# A nanobody against a lysine-rich face of hypoxanthine-guanine phosphoribosyltransferase

How does a binder grip a surface crowded with long, charged side chains? This site on hypoxanthine-guanine phosphoribosyltransferase from Candidatus Hepatoplasma crinochetorum combines a partly hydrophobic helix, a short strand and loops rich in lysine, arginine and asparagine. Any polar group buried here gives up water and needs a new partner.

Target: MGTENNYLLKTIKTDQEINKAVSNLAKILNNRFNNEKVVFIIIMKGGLYLGLDLARKCKFDIAFDFIYSNSYYLNKKLNKPKITYKKTIDLKNENIIIIDDLIDSGETIFKIIKILKKQKPLSISVIALYNKRRNNEFLKDIKKYICFSEIPPGFLLGYGLDYDEKYRNLNYLGIIKSNNIKE

Starting nanobody: QVQLQESGGGLVQAGGSLRLSCAASGGTLGDYIMAWFRQAPGKAREFAAGITGTGSIIDYEDSVKGRFTISRDNAKNTMYLQMNSLKPEDTAVYYCAAQDASLPYSFDDEEFYTYWGKGTQVTVSS

A model of the two together, with the target as the first chain:
Amino acid sequence: MGTENNYLLKTIKTDQEINKAVSNLAKILNNRFNNEKVVFIIIMKGGLYLGLDLARKCKFDIAFDFIYSNSYYLNKKLNKPKITYKKTIDLKNENIIIIDDLIDSGETIFKIIKILKKQKPLSISVIALYNKRRNNEFLKDIKKYICFSEIPPGFLLGYGLDYDEKYRNLNYLGIIKSNNIKE
Amino acid sequence: QVQLQESGGGLVQAGGSLRLSCAASGGTLGDYIMAWFRQAPGKAREFAAGITGTGSIIDYEDSVKGRFTISRDNAKNTMYLQMNSLKPEDTAVYYCAAQDASLPYSFDDEEFYTYWGKGTQVTVSS
């Protein structure tokens, strides 16, 4: 279990709420991909918890691959996200689900989709905890599954989300008060 | 259980406009993710537009983007679809749909919506 350093972290989605959301999403995916194989592409490291918890509730065959995407350096947004992908699974004619923690502009996920499309997969879908944008032009043609439709504004941590590599292992989703951490 | 009733359909000339309404009863609409789907004759029902409970996130099917505007007035417990620059291809039965906002969503996936209206016919003549 993680420890809150300064008591400024407010819980916004409990372990039970996350489990309910993941369970409901898994039911939909089980119906969609009945008797099919799916490749989960987990966007590391933020997508790790959602991806594994979801996979453990799915009843179809799942293979995993991983893509590292770093949009921040020293808690500052980079101009160009760095994407590291060392393919271990052939994606030709495969159903792909990309799993990330948050969708912001969608630009990083769009670049990942372009890379994966070179292998001519059968389909690509995206799963995330939350979509931060009112309108997402980069992902307009991509089927998206989102765990939570409403999250208060603030800096999110827990359940794979971090600040300076802390708080990822919290089993809940929290918000840090703005005065102590820049977003 | 929330119940949904569409209104505002009808016959309109190409290039014209219509405004559809989806009134809710038996529930507070702000607690629901909402969408419009449409079904043209002989075709599968397809997503047109979706909106989250507070209206913070909106999405459109590509063929209606820029012409259709989804909105909601939670005080009136009603969702709207403003349809401008209508084309004969927009002819369909339009359905409003709702899902509990505390659950996961995919705007364009019918399986995520538990509650459906009976539909309202929109016919666009050329």

All structures and binding effects are computed, not measured. Numbering is sequential along each chain rather than by an antibody scheme, and edits always refer to the binder.

## CDR3 along the helix and strand

Per the model, T52R/S106R probably impairs recognition of the target severely. Originally, T52 in CDR2 rests against target S149, while S106 in CDR3 hydrogen-bonds to the backbone of target K144 and touches Y145. The variant cannot be placed reliably. Arginine may be too long for either spot, and the target's nearby positive charges may repel R106.

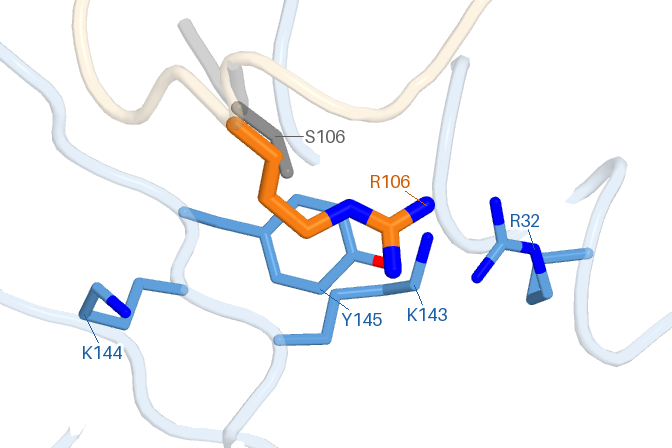
S106R near target R32, K143, K144 and Y145, laid onto the starting pose, with the old side chain gray, the new one orange and target residues blue. These views use one predicted model apiece and draw its polar contacts as dashes; the text counts only contacts that most of the models share.

Relative to the running best, still the starting design, D59S/L103N greatly weakens the predicted association. Position 59 in CDR2 has no steady contact before or after. In CDR3, L103 lies against target K20 and N24, whereas N103 hydrogen-bonds to N24. Binder I58 also loses target R134. The new bond may not repay the lost nonpolar contact.

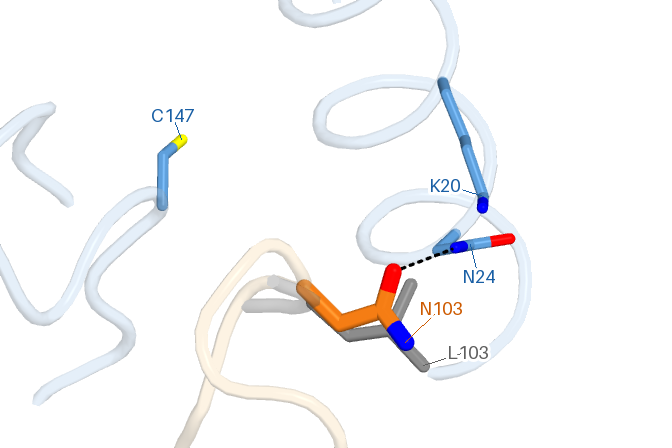
L103N beside target K20, N24 and C147.

The modelled effect of P104Y/D109Q, both in CDR3, is a large drop in target engagement. P104 nestles among target A21, N24, L25 and C147, and D109 forms a salt bridge with target R32. No dependable pose remains. Tyrosine plausibly overfills the proline's niche and relaxes the loop's shape.

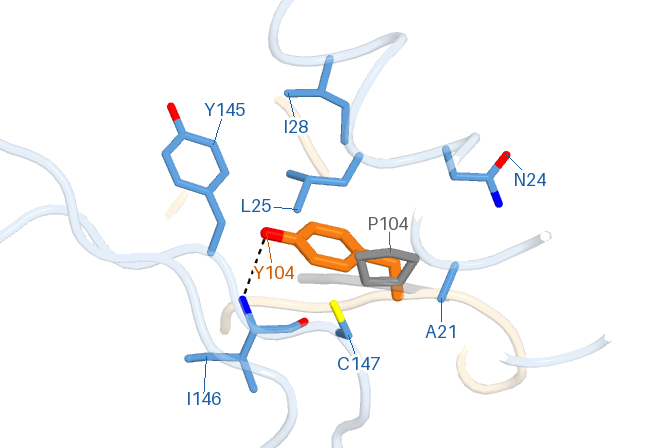
P104Y among target A21, N24, L25, I28, Y145 and C147.

## The CDR2 turn and the flank of CDR3

From what the model says, G55E/E111W likely diminishes binding sharply. G55 in CDR2 makes a backbone hydrogen bond to target R134, and E111 in CDR3 only grazes target I28 and N31. The variant's placement is uncertain. The turn may need glycine's flexibility, or tryptophan may crowd the helix.

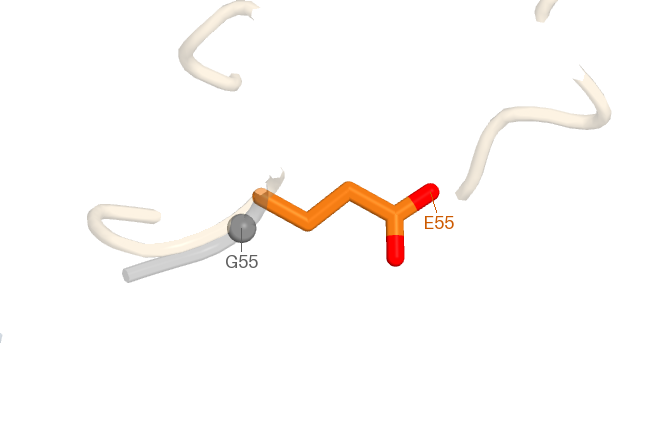
G55E, with no target residue close enough to be drawn.

S106E/D109P is predicted to bind far more loosely than the running best. These CDR3 edits replace the serine bonded to the target's K144 backbone and the aspartate paired with target R32, and no clear pose emerges. Glutamate may be too long for the serine's place, while proline could distort the loop.

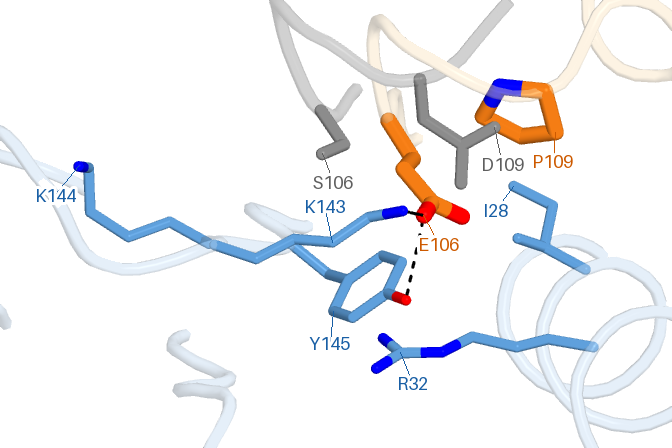
S106E/D109P near target I28, R32, K143, K144 and Y145.

Next to the running best, the Y105W/D108G variant is expected to bind much worse. In CDR3, Y105 pairs backbone to backbone with target I146 and leans on I146 and S149, while D108 forms a salt bridge with target K143. The model cannot settle on a complex. A larger ring might disrupt the pairing, and glycine removes a charge that complements the target.

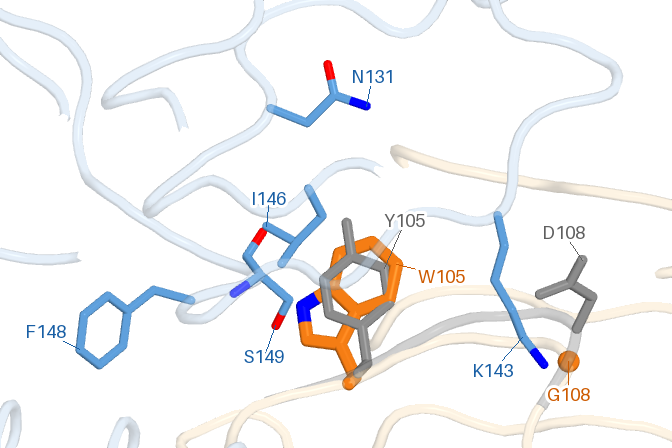
Y105W/D108G near target N131, K143, I146, F148 and S149.

Per the model, T52R/D108N probably harms recognition badly, again without a trustworthy pose. Arginine replaces the compact threonine against target S149, and asparagine keeps the aspartate's shape but not its charge beside target K143. T52R has now fared poorly with different partners, which casts suspicion on it without isolating it.

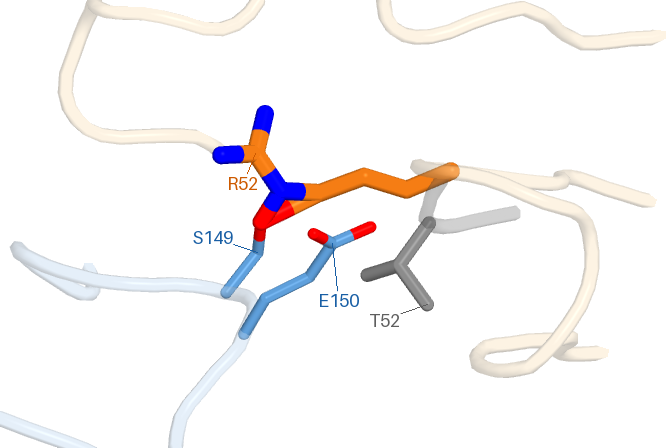
T52R beside target S149 and E150.

## Hydrophobic side chains in CDR2 and CDR3

Relative to the running best, I58Q/Y105F greatly weakens the computed association, and the binder's position becomes unclear. In CDR2, glutamine replaces an isoleucine lying against target R134. Phenylalanine keeps the ring that meets target I146 and S149 but lacks the hydroxyl. Either that hydroxyl or nonpolar bulk at 58 may matter.

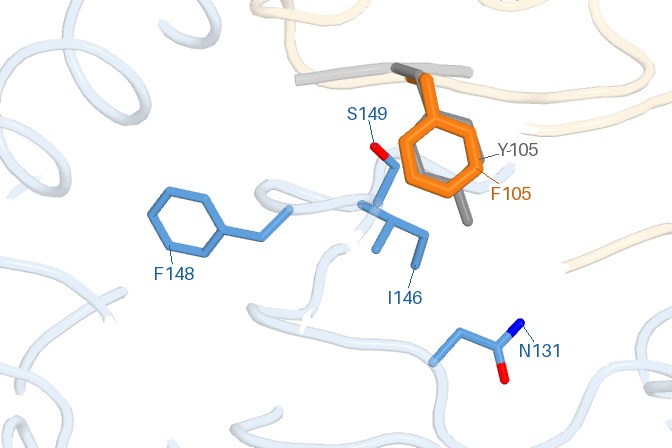
Y105F near target N131, I146, F148 and S149.

The modelled effect of I58F/D109T is improved engagement, and this variant becomes the running best. F58 extends the isoleucine's contact with target R134 to N135, plausibly because a flat ring covers more of the loop. T109 trades the salt bridge with target R32 for a hydrogen bond to K143, so that bridge appears dispensable. The gain comes despite binder T52 losing target S149 and binder G55 losing its bond to R134.

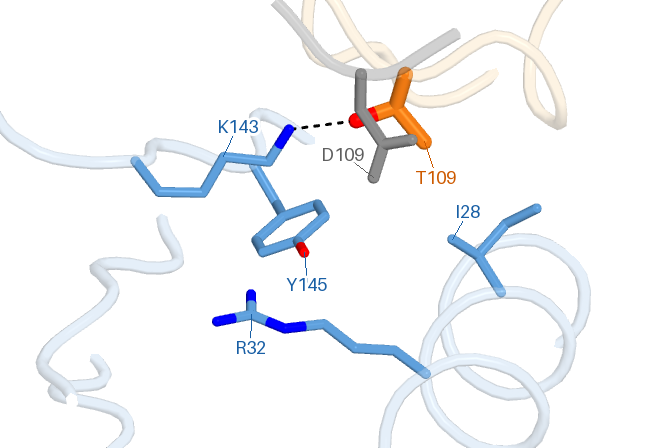
D109T among target I28, R32, K143 and Y145.

From what the model says, Y105A/S106A likely reduces binding drastically. Alanine strips away the ring against target I146 and S149 and the hydroxyl bonded to the target's K144 backbone, leaving no credible pose. Alanine can still make backbone hydrogen bonds, so the side chains here probably help hold CDR3 on the strand.

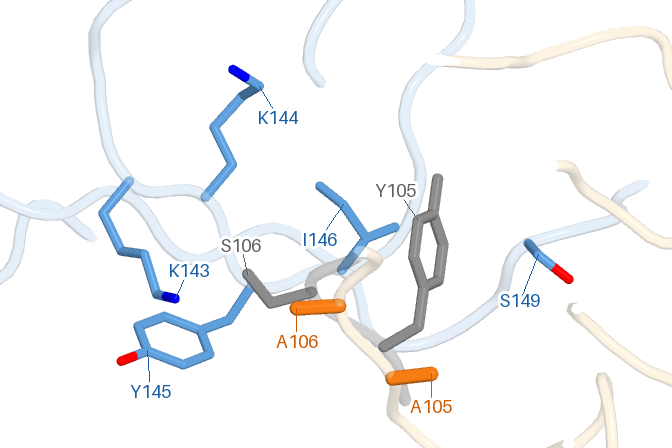
Y105A/S106A laid onto the running best's pose, near target K143, K144, Y145, I146 and S149.

I33N/I57Y is predicted to bind more loosely than the running best. In CDR1, I33 rests on target S149, which N33 only brushes. In CDR2, I57 touches target N131 and R134, whereas Y57 hydrogen-bonds to the backbone of N131 and K132 and lies against R133 and R134. Binder T52 regains target S149, but binder F112 loses target L25. The lost packing may outweigh the new bonds, though the contacts do not settle this.

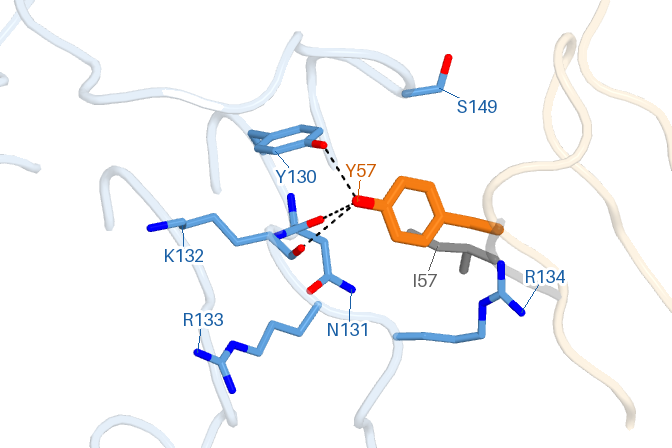
I57Y beside target Y130, N131, K132, R133 and R134.

Next to the running best, the D59L/F112L variant is expected to bind better, and both edits are carried forward. L59 skims target N135, where aspartate had no steady partner. In CDR3, F112 contacts target L25, I28 and Y145, while L112 keeps only I28.

Elsewhere, binder S56 gains a hydrogen bond to target E150, F58 pairs with the backbone of target R134, and framework D62 settles against target K140. Binder L103, D108 and E111 lose their holds on target K20, K143 and I28, respectively. The gain may therefore come from better seating of CDR2 at some cost to CDR3.

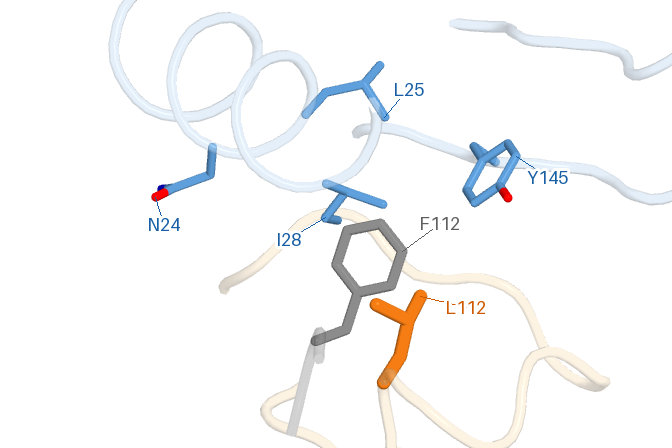
F112L near target N24, L25, I28 and Y145.

## Polar partners along the target's loops and strand

Per the model, T52L/D108N probably impairs recognition heavily. In the running best, T52 hydrogen-bonds to target E150, whereas L52 can only lean on S149. D108 grazes target K143, and N108 makes only glancing contacts with K140, I142, K143 and K144. The pose shifts, binder I33 leaves target S149, and binder T54 and S56 lose backbone bonds to target E150 and R134. Losing the hydroxyl, the charge or both could be responsible.

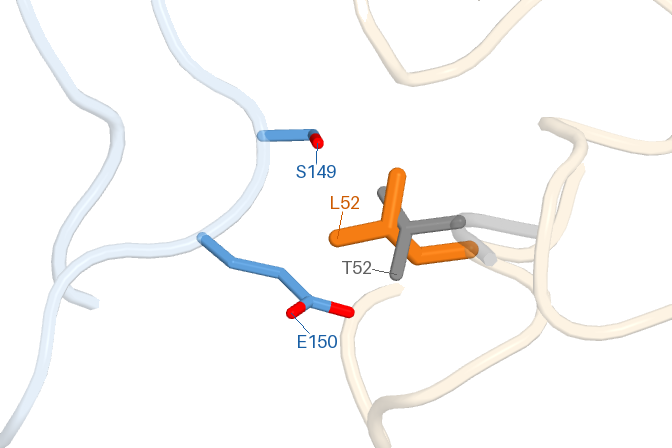
T52L beside target S149 and E150.

Relative to the running best, I57K/D108E strengthens the predicted association and takes its place. Where I57 touches target N131 and R134, K57 lies along Y130, N131 and K132 and hydrogen-bonds to Y130. E108 turns a marginal contact into packing against target K143, plus a salt bridge and a backbone hydrogen bond with K144. Both edits plausibly supply the reach needed to find a polar partner.

Binder F58 also gains backbone bonds with target N136, which L59 now touches, and D62 no longer sits near the like charge of target D141. Binder I33 loses target S149, and T54 its backbone bond to target E150.

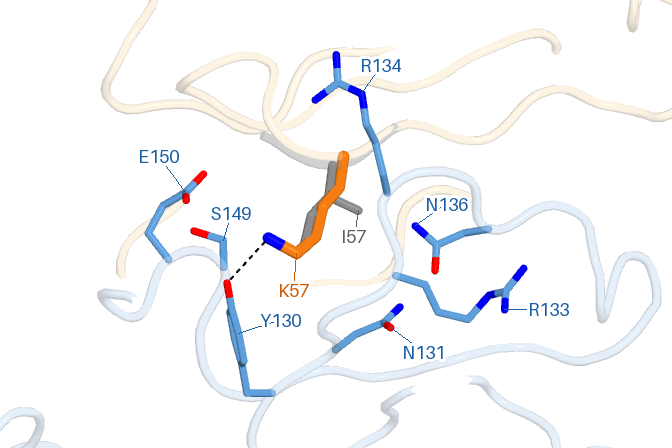
I57K among target Y130, N131, R133, R134, N136 and E150.

The modelled effect of L103I/Y105N is a steep fall in engagement. By now L103 only skims target K20, N24 and C147, while Y105 still pairs with target I146 and covers I146 and S149. The variant has no reliable placement. Losing the ring seems the likelier cause, although isoleucine's branching could also strain the loop.

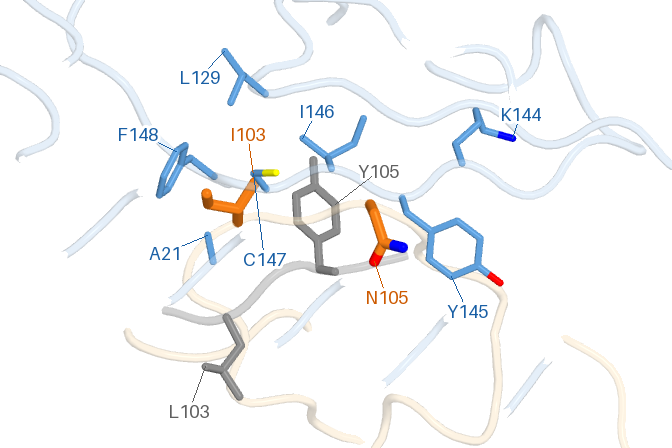
L103I/Y105N laid onto the running best's pose, near target A21, K144, Y145, I146, C147 and F148.

## What this target wants

The best design overall carries I57K/I58F/D59L/D108E/D109T/F112L. It is predicted to bind far better than the start, with a confidently modelled interface.

Final sequence: QVQLQESGGGLVQAGGSLRLSCAASGGTLGDYIMAWFRQAPGKAREFAAGITGTGSKFLYEDSVKGRFTISRDNAKNTMYLQMNSLKPEDTAVYYCAAQDASLPYSFETEELYTYWGKGTQVTVSS

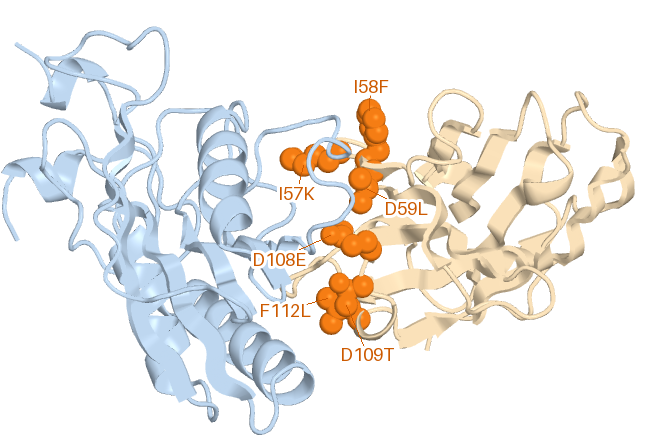
The final complex, with the target pale blue, the binder pale orange and side chains that differ from the start as orange spheres.

Because every variant pairs its edits, preferences at single positions remain inferences. In CDR3, the predictions favor keeping P104 against the target helix, and Y105 and the small hydroxyl-bearing S106 along the target strand. Beside them, they favor a long acid at 108 for target K144, threonine at 109, and leucine at 112 against target I28 and Y145.

In CDR2, they favor small residues, with T52 and G55 retained and T54 and S56 bonding to target E150. Lysine at 57 reaches target Y130, while an aromatic at 58 and leucine at 59 follow the target loop from R134 to E137. Framework D62 and K65 complement target K140 and E137.

The predictions argue against larger side chains at binder positions 52 and 55, removing the charge at 108, and replacing any of residues 103 to 106. Every variant containing such an edit is computed to bind far worse.